# Mutating a minibinder against a YceI family protein

The target was a YceI family protein from Cytophagales, or possibly one domain of it.

Target sequence: MNAKHLNATLVVLLAIFLYHPLHAQNTLTVKSVKATIQGSSTLHDWESQITQITCLGDFQSENSLLKTIADISVKIPVAAIKSSEGKMMDNKTYEAFKSDEHPYITYTASRAQITTDAARNTTIKVSGSLTMAGTTKPITVEAKGKSLPNGDMEISIARKLKMTEFNMKPPTAMMGTIKVGDEVTVVVSLVLAQAAAASR

Starting binder: LDEIERAMRRALDNGDPEIPDDIALVARFHRDLLSPEERRLVERYEETKDPSPAVMRVFRRVLAAFMRELRRRARQ

All structures and binding effects here were computed rather than measured, and they may be mistaken.

## Around the target's Met174 loop

The first variant combined E46P and F66L, and its predicted affinity was far lower than that of the incumbent, the best design so far. On the binder's helix 4, Phe66 had packed against the target's Met174, Thr177 and Ile178; leucine lost Thr177 and reached Leu43. Pro46 still touched the target's Met88, but proline may have strained helix 3. Either mutation could have been responsible.

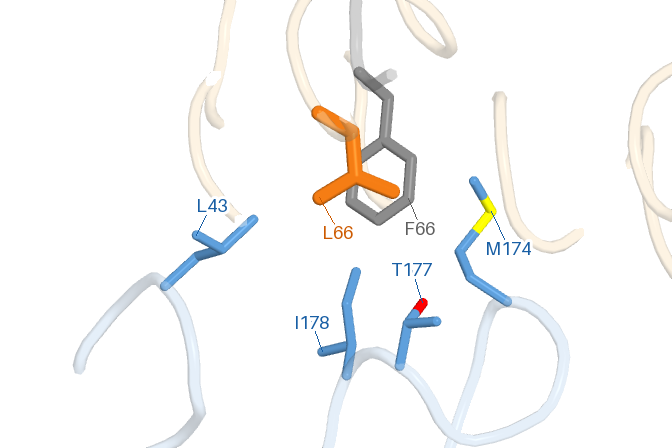
F66L beside the target's Leu43, Met174, Thr177 and Ile178, with the old side chain gray, the new one orange and target residues blue. Only one of the repeated predictions is pictured each time, with dashes for its possible hydrogen bonds; a bond that most other predictions lack is treated as absent in the text.

With K49S and L70F, modelled binding was comparable to the incumbent's, and neither was kept. The binder's loop residue Lys49 had rested on the target's Met88, a contact serine gave up. Phe70 met the target's Thr177 just as leucine had, so the ring apparently added little.

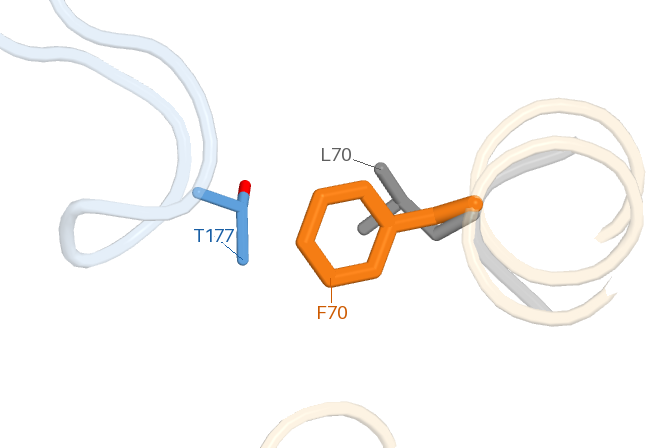
L70F next to the target's Thr177.

Put simply, D22P with F29V was predicted to make the binder stick far less tightly. On helix 2, Asp22 had formed a salt bridge with the target's Lys92 and a hydrogen bond to the Met174 backbone, while Phe29 covered the target's Leu43, His44 and Glu85. Proline can make neither polar interaction, and valine has little reach. The variant could not be placed reliably on the target.

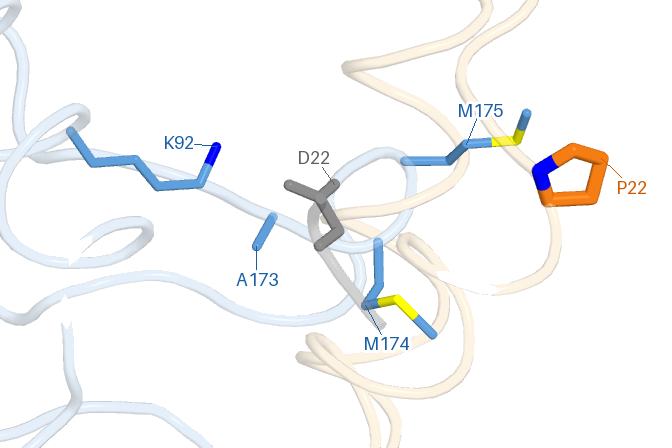
D22P, overlaid on the earlier design's pose, near the target's Lys92, Ala173, Met174 and Met175.

The M8S and R73I mutations seemed to hurt predicted binding badly. Met8, on the binder's helix 1, had lain against the target's Met174 and Met175, which serine only grazed. Ile73 lost arginine's hydrogen bond to the target's Thr42 backbone. A small polar residue probably suited the greasy methionines poorly, though its effect was not isolated.

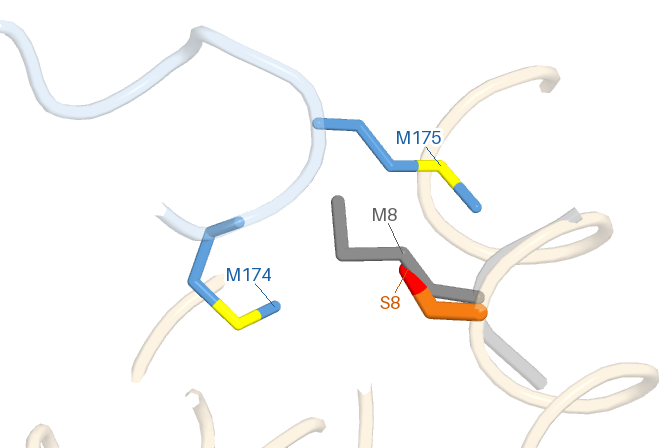
M8S facing the target's Met174 and Met175.

## The target's Leu43, His44 and Lys87

F29Y with E47D probably left the binder holding more tightly, according to the prediction, and this variant became the incumbent. The binder's Glu47, on helix 3, had merely leaned on the target's Lys87; the shorter aspartate formed a salt bridge with it. Tyr29 kept the target's His44 but lost Leu43 and Glu85. The new charge pairing was a plausible, unproven source of the gain.

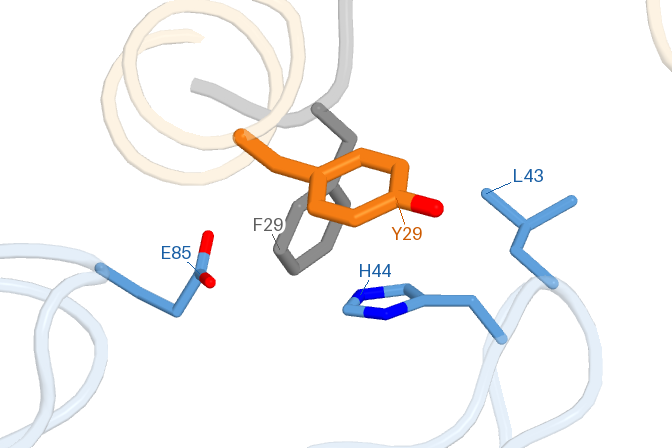
F29Y near the target's Leu43, His44 and Glu85.

When introduced together, K49L and R73Q had essentially no effect on computed binding, so the incumbent stayed. Leu49 hardly reached the target's Met88, and Gln73 lost arginine's hydrogen bonds to the target's Thr42 and Leu43 backbone. These contacts appeared dispensable, although the binder's Tyr45 newly met Met88 and may have compensated.

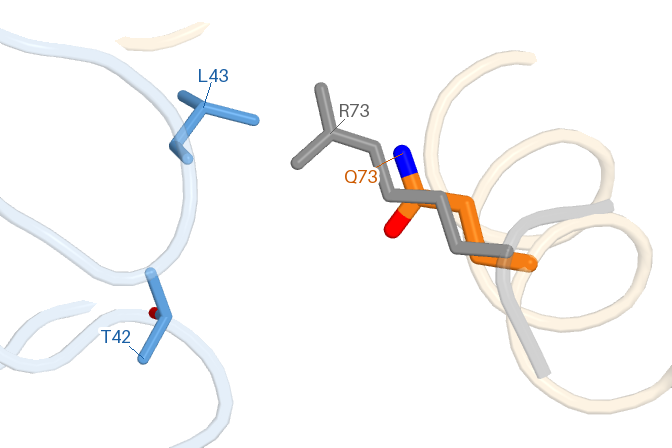
R73Q beside the target's Thr42 and Leu43.

The variant carrying A7S and R73W showed lower predicted affinity than the incumbent. Ser7 still touched the target's Met175, while Trp73 found no stable partner. Since glutamine had shed the same arginine contacts harmlessly, the cost may have come from tryptophan's bulk or from setting a hydroxyl against methionine.

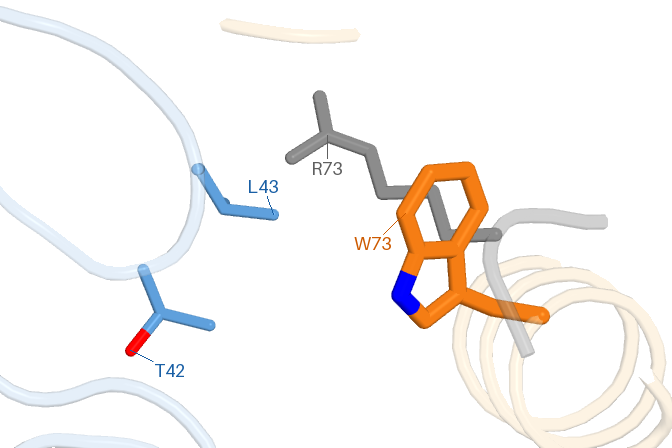
R73W with the target's Thr42 and Leu43.

## The target's methionines and their neighbors

For L63Y with F66L, modelled engagement was greatly reduced, and no dependable binding arrangement emerged. The binder's Leu63 had only brushed the target's Met174, whereas Phe66 had spanned Leu43, Met174, Thr177 and Ile178. This second large loss involving F66L suggested that the ring mattered, though tyrosine may also have crowded helix 4.

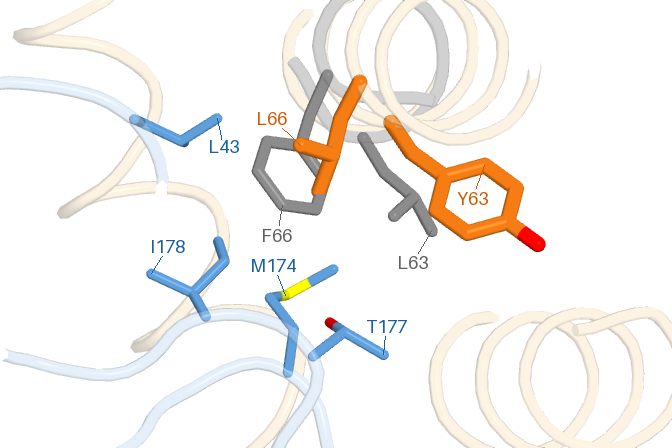
F66L and L63Y near the target's Leu43, Met174, Thr177 and Ile178.

I19L with E46L was expected to make the binder stick less tightly. On helix 2, Leu19 added the target's Met174 to isoleucine's contact with Met175, and Leu46 stayed on Met88. However, the binder's Ala7, Leu25 and Arg28 lost their packing on the target's Met175, Met89 and Glu85, respectively. A local gain may have unsettled the wider fit.

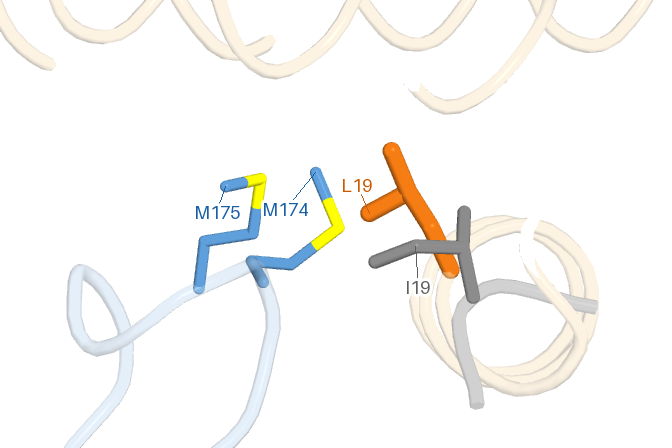
I19L against the target's Met174 and Met175.

The D22Q and R28K mutations seemed to do little to predicted binding and were dropped. Gln22 lost the salt bridge to the target's Lys92 but retained the hydrogen bond to the Met174 backbone. Lys28 traded arginine's hydrogen bond to the target's Glu85 backbone for a salt bridge with that residue. One charge pair may have offset the other.

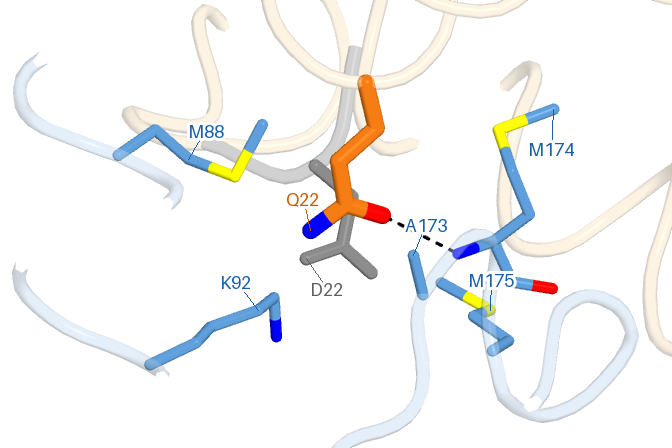
D22Q among the target's Met88, Lys92, Ala173, Met174 and Met175.

M8L with F66Y left the binder with tighter computed binding, and both were carried into the new incumbent. Leu8 preserved methionine's hydrophobic packing on the target's Met174 and Met175. Tyr66 kept all of phenylalanine's partners and added a hydrogen bond to the target's Thr177. A hydroxyl on a well-seated ring could explain the improvement, but leucine may have contributed.

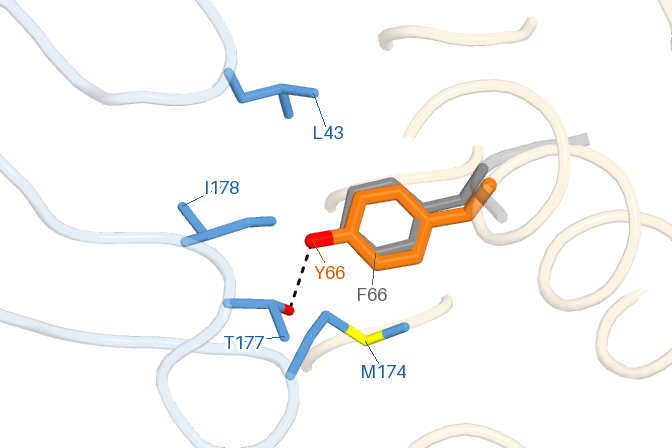
F66Y with the target's Leu43, Met174, Thr177 and Ile178.

Introducing L63F and R73E impaired modelled binding. Phe63 packed on the target's Met174, which leucine had scarcely reached, but Glu73 lost arginine's hydrogen bond to the target's Thr42 backbone. Backbone carbonyls suit a donor such as arginine better than a carboxylate, which perhaps outweighed the added packing, unless the new ring was itself a poor fit.

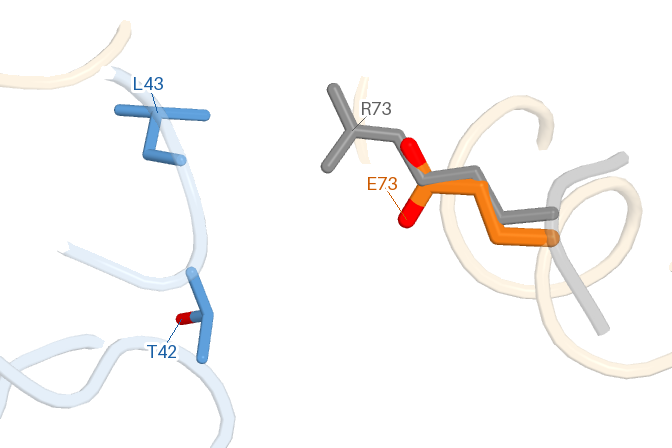
R73E near the target's Thr42 and Leu43.

The I19Y and A24L variant had far lower predicted affinity than the incumbent. Tyr19 lost isoleucine's hold on the target's Met175, and Leu24 lacked even alanine's faint contact with Met88. The binder's Glu46 and Lys49 also left Met88, and its Asp47 no longer paired with the target's Lys87. Extra bulk on helix 2 may have displaced these neighbors.

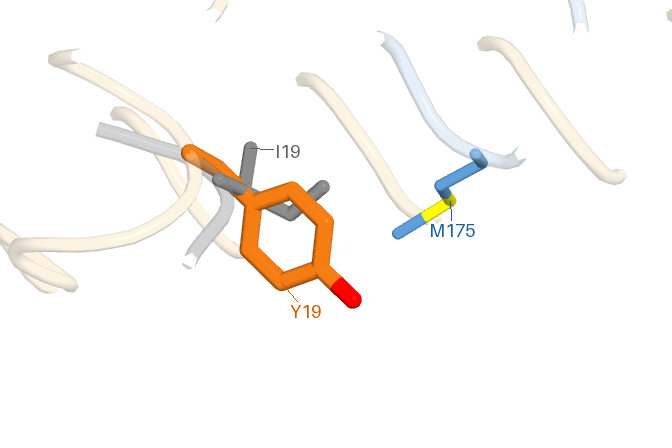
I19Y beside the target's Met175.

With A24M and Y66S, computed engagement was sharply reduced. Met24 did reach the target's Met88, but Ser66 retained only Met174, giving up Leu43, Ile178 and the hydrogen bond to Thr177. The binder's Ile23 and Leu70 lost their target contacts too. Serine's hydroxyl was presumably no substitute for one carried on a large ring.

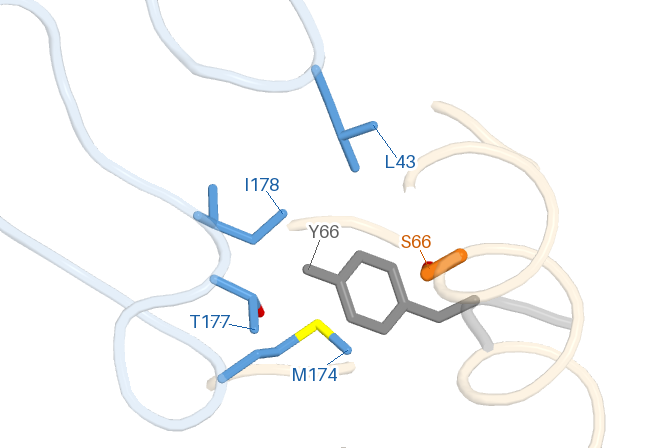
Y66S near the target's Leu43, Met174, Thr177 and Ile178.

## The target's Glu85 to Lys92 stretch and Thr177

L25M with R28Y was predicted to make the binder stick more tightly, and this variant replaced the incumbent. On helix 2, the flexible Met25 kept the target's Met89 and exchanged Met88 for Lys92. Tyr28 covered the target's Gly86 as well as Glu85, which arginine had already touched; a flat ring can lie close against glycine. The binder's Glu46 also gained packing on the target's Gly86 and Lys87 and a hydrogen bond to the Lys87 backbone. The benefit may therefore have been spread across both helices.

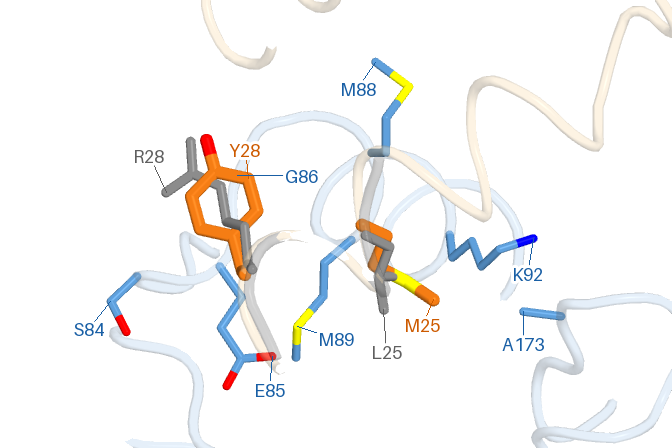
L25M and R28Y alongside the target's Glu85, Gly86, Met88, Met89 and Lys92.

The I4S and Y66K mutations seemed to do serious harm to modelled binding. Ile4, on the binder's helix 1, had packed on the target's Thr177, which serine just skimmed. Lys66 touched only the target's Leu43, abandoning tyrosine's contacts with Met174, Thr177 and Ile178. A charged side chain was probably ill suited to this largely hydrophobic patch.

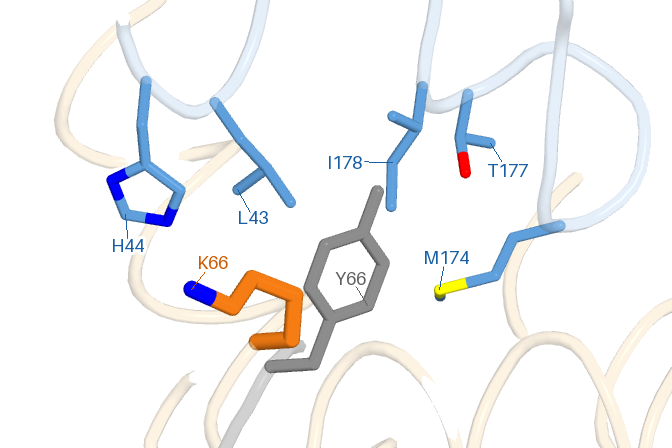
Y66K near the target's Leu43, His44, Met174, Thr177 and Ile178.

Y66S with R73Q left the binder holding less tightly in the prediction, and the incumbent stood. Ser66 again kept only the target's Met174, while Gln73 preserved a hydrogen bond to the Leu43 backbone but lost Thr42. Because R73Q had been tolerated earlier, the missing ring was the likelier cause.

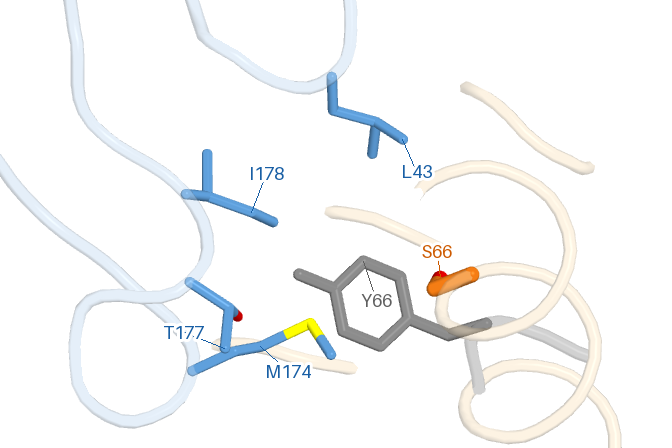
Y66S with the target's Leu43, Met174, Thr177 and Ile178.

## The interface as a whole

The best design carried M8L, L25M, R28Y, F29Y, E47D and F66Y. It was predicted to bind far better than the starting binder, with a confidently modelled interface.

Final binder: LDEIERALRRALDNGDPEIPDDIAMVAYYHRDLLSPEERRLVERYEDTKDPSPAVMRVFRRVLAAYMRELRRRARQ

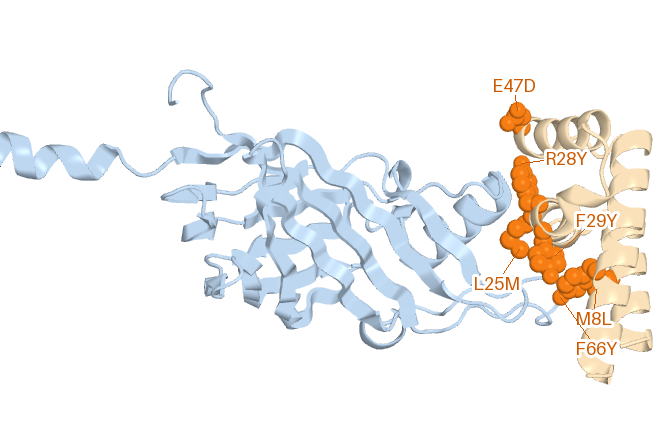
The final complex, with the target pale blue, the binder pale orange and side chains differing from the start as orange spheres.

Because mutations always came in pairs, preferences at single positions remained inferences. The predictions chiefly favored hydrophobic cover for the target's Met174, Met175, Thr177 and Ile178. Binder position 66 did best with an aromatic ring, especially tyrosine bonded to Thr177, supported by aliphatic residues such as Ile4, Leu8 and Ile19.

Across the target's Glu85 to Lys92 stretch, they favored the binder's Met25 and Tyr28 for packing, Glu46 for backbone hydrogen bonds and Asp47 opposite the target's Lys87. Tyr29 suited the target's Leu43 and His44. Binder position 22 accepted aspartate or glutamine, both able to bond to the target's Met174 backbone, and position 73 accepted arginine or glutamine. Positions 49 and 70 appeared tolerant.

The predictions argued against leucine, serine or lysine at binder position 66, serine facing the hydrophobic patch, proline at 22 or 46, and added bulk at 19, 24 or 63.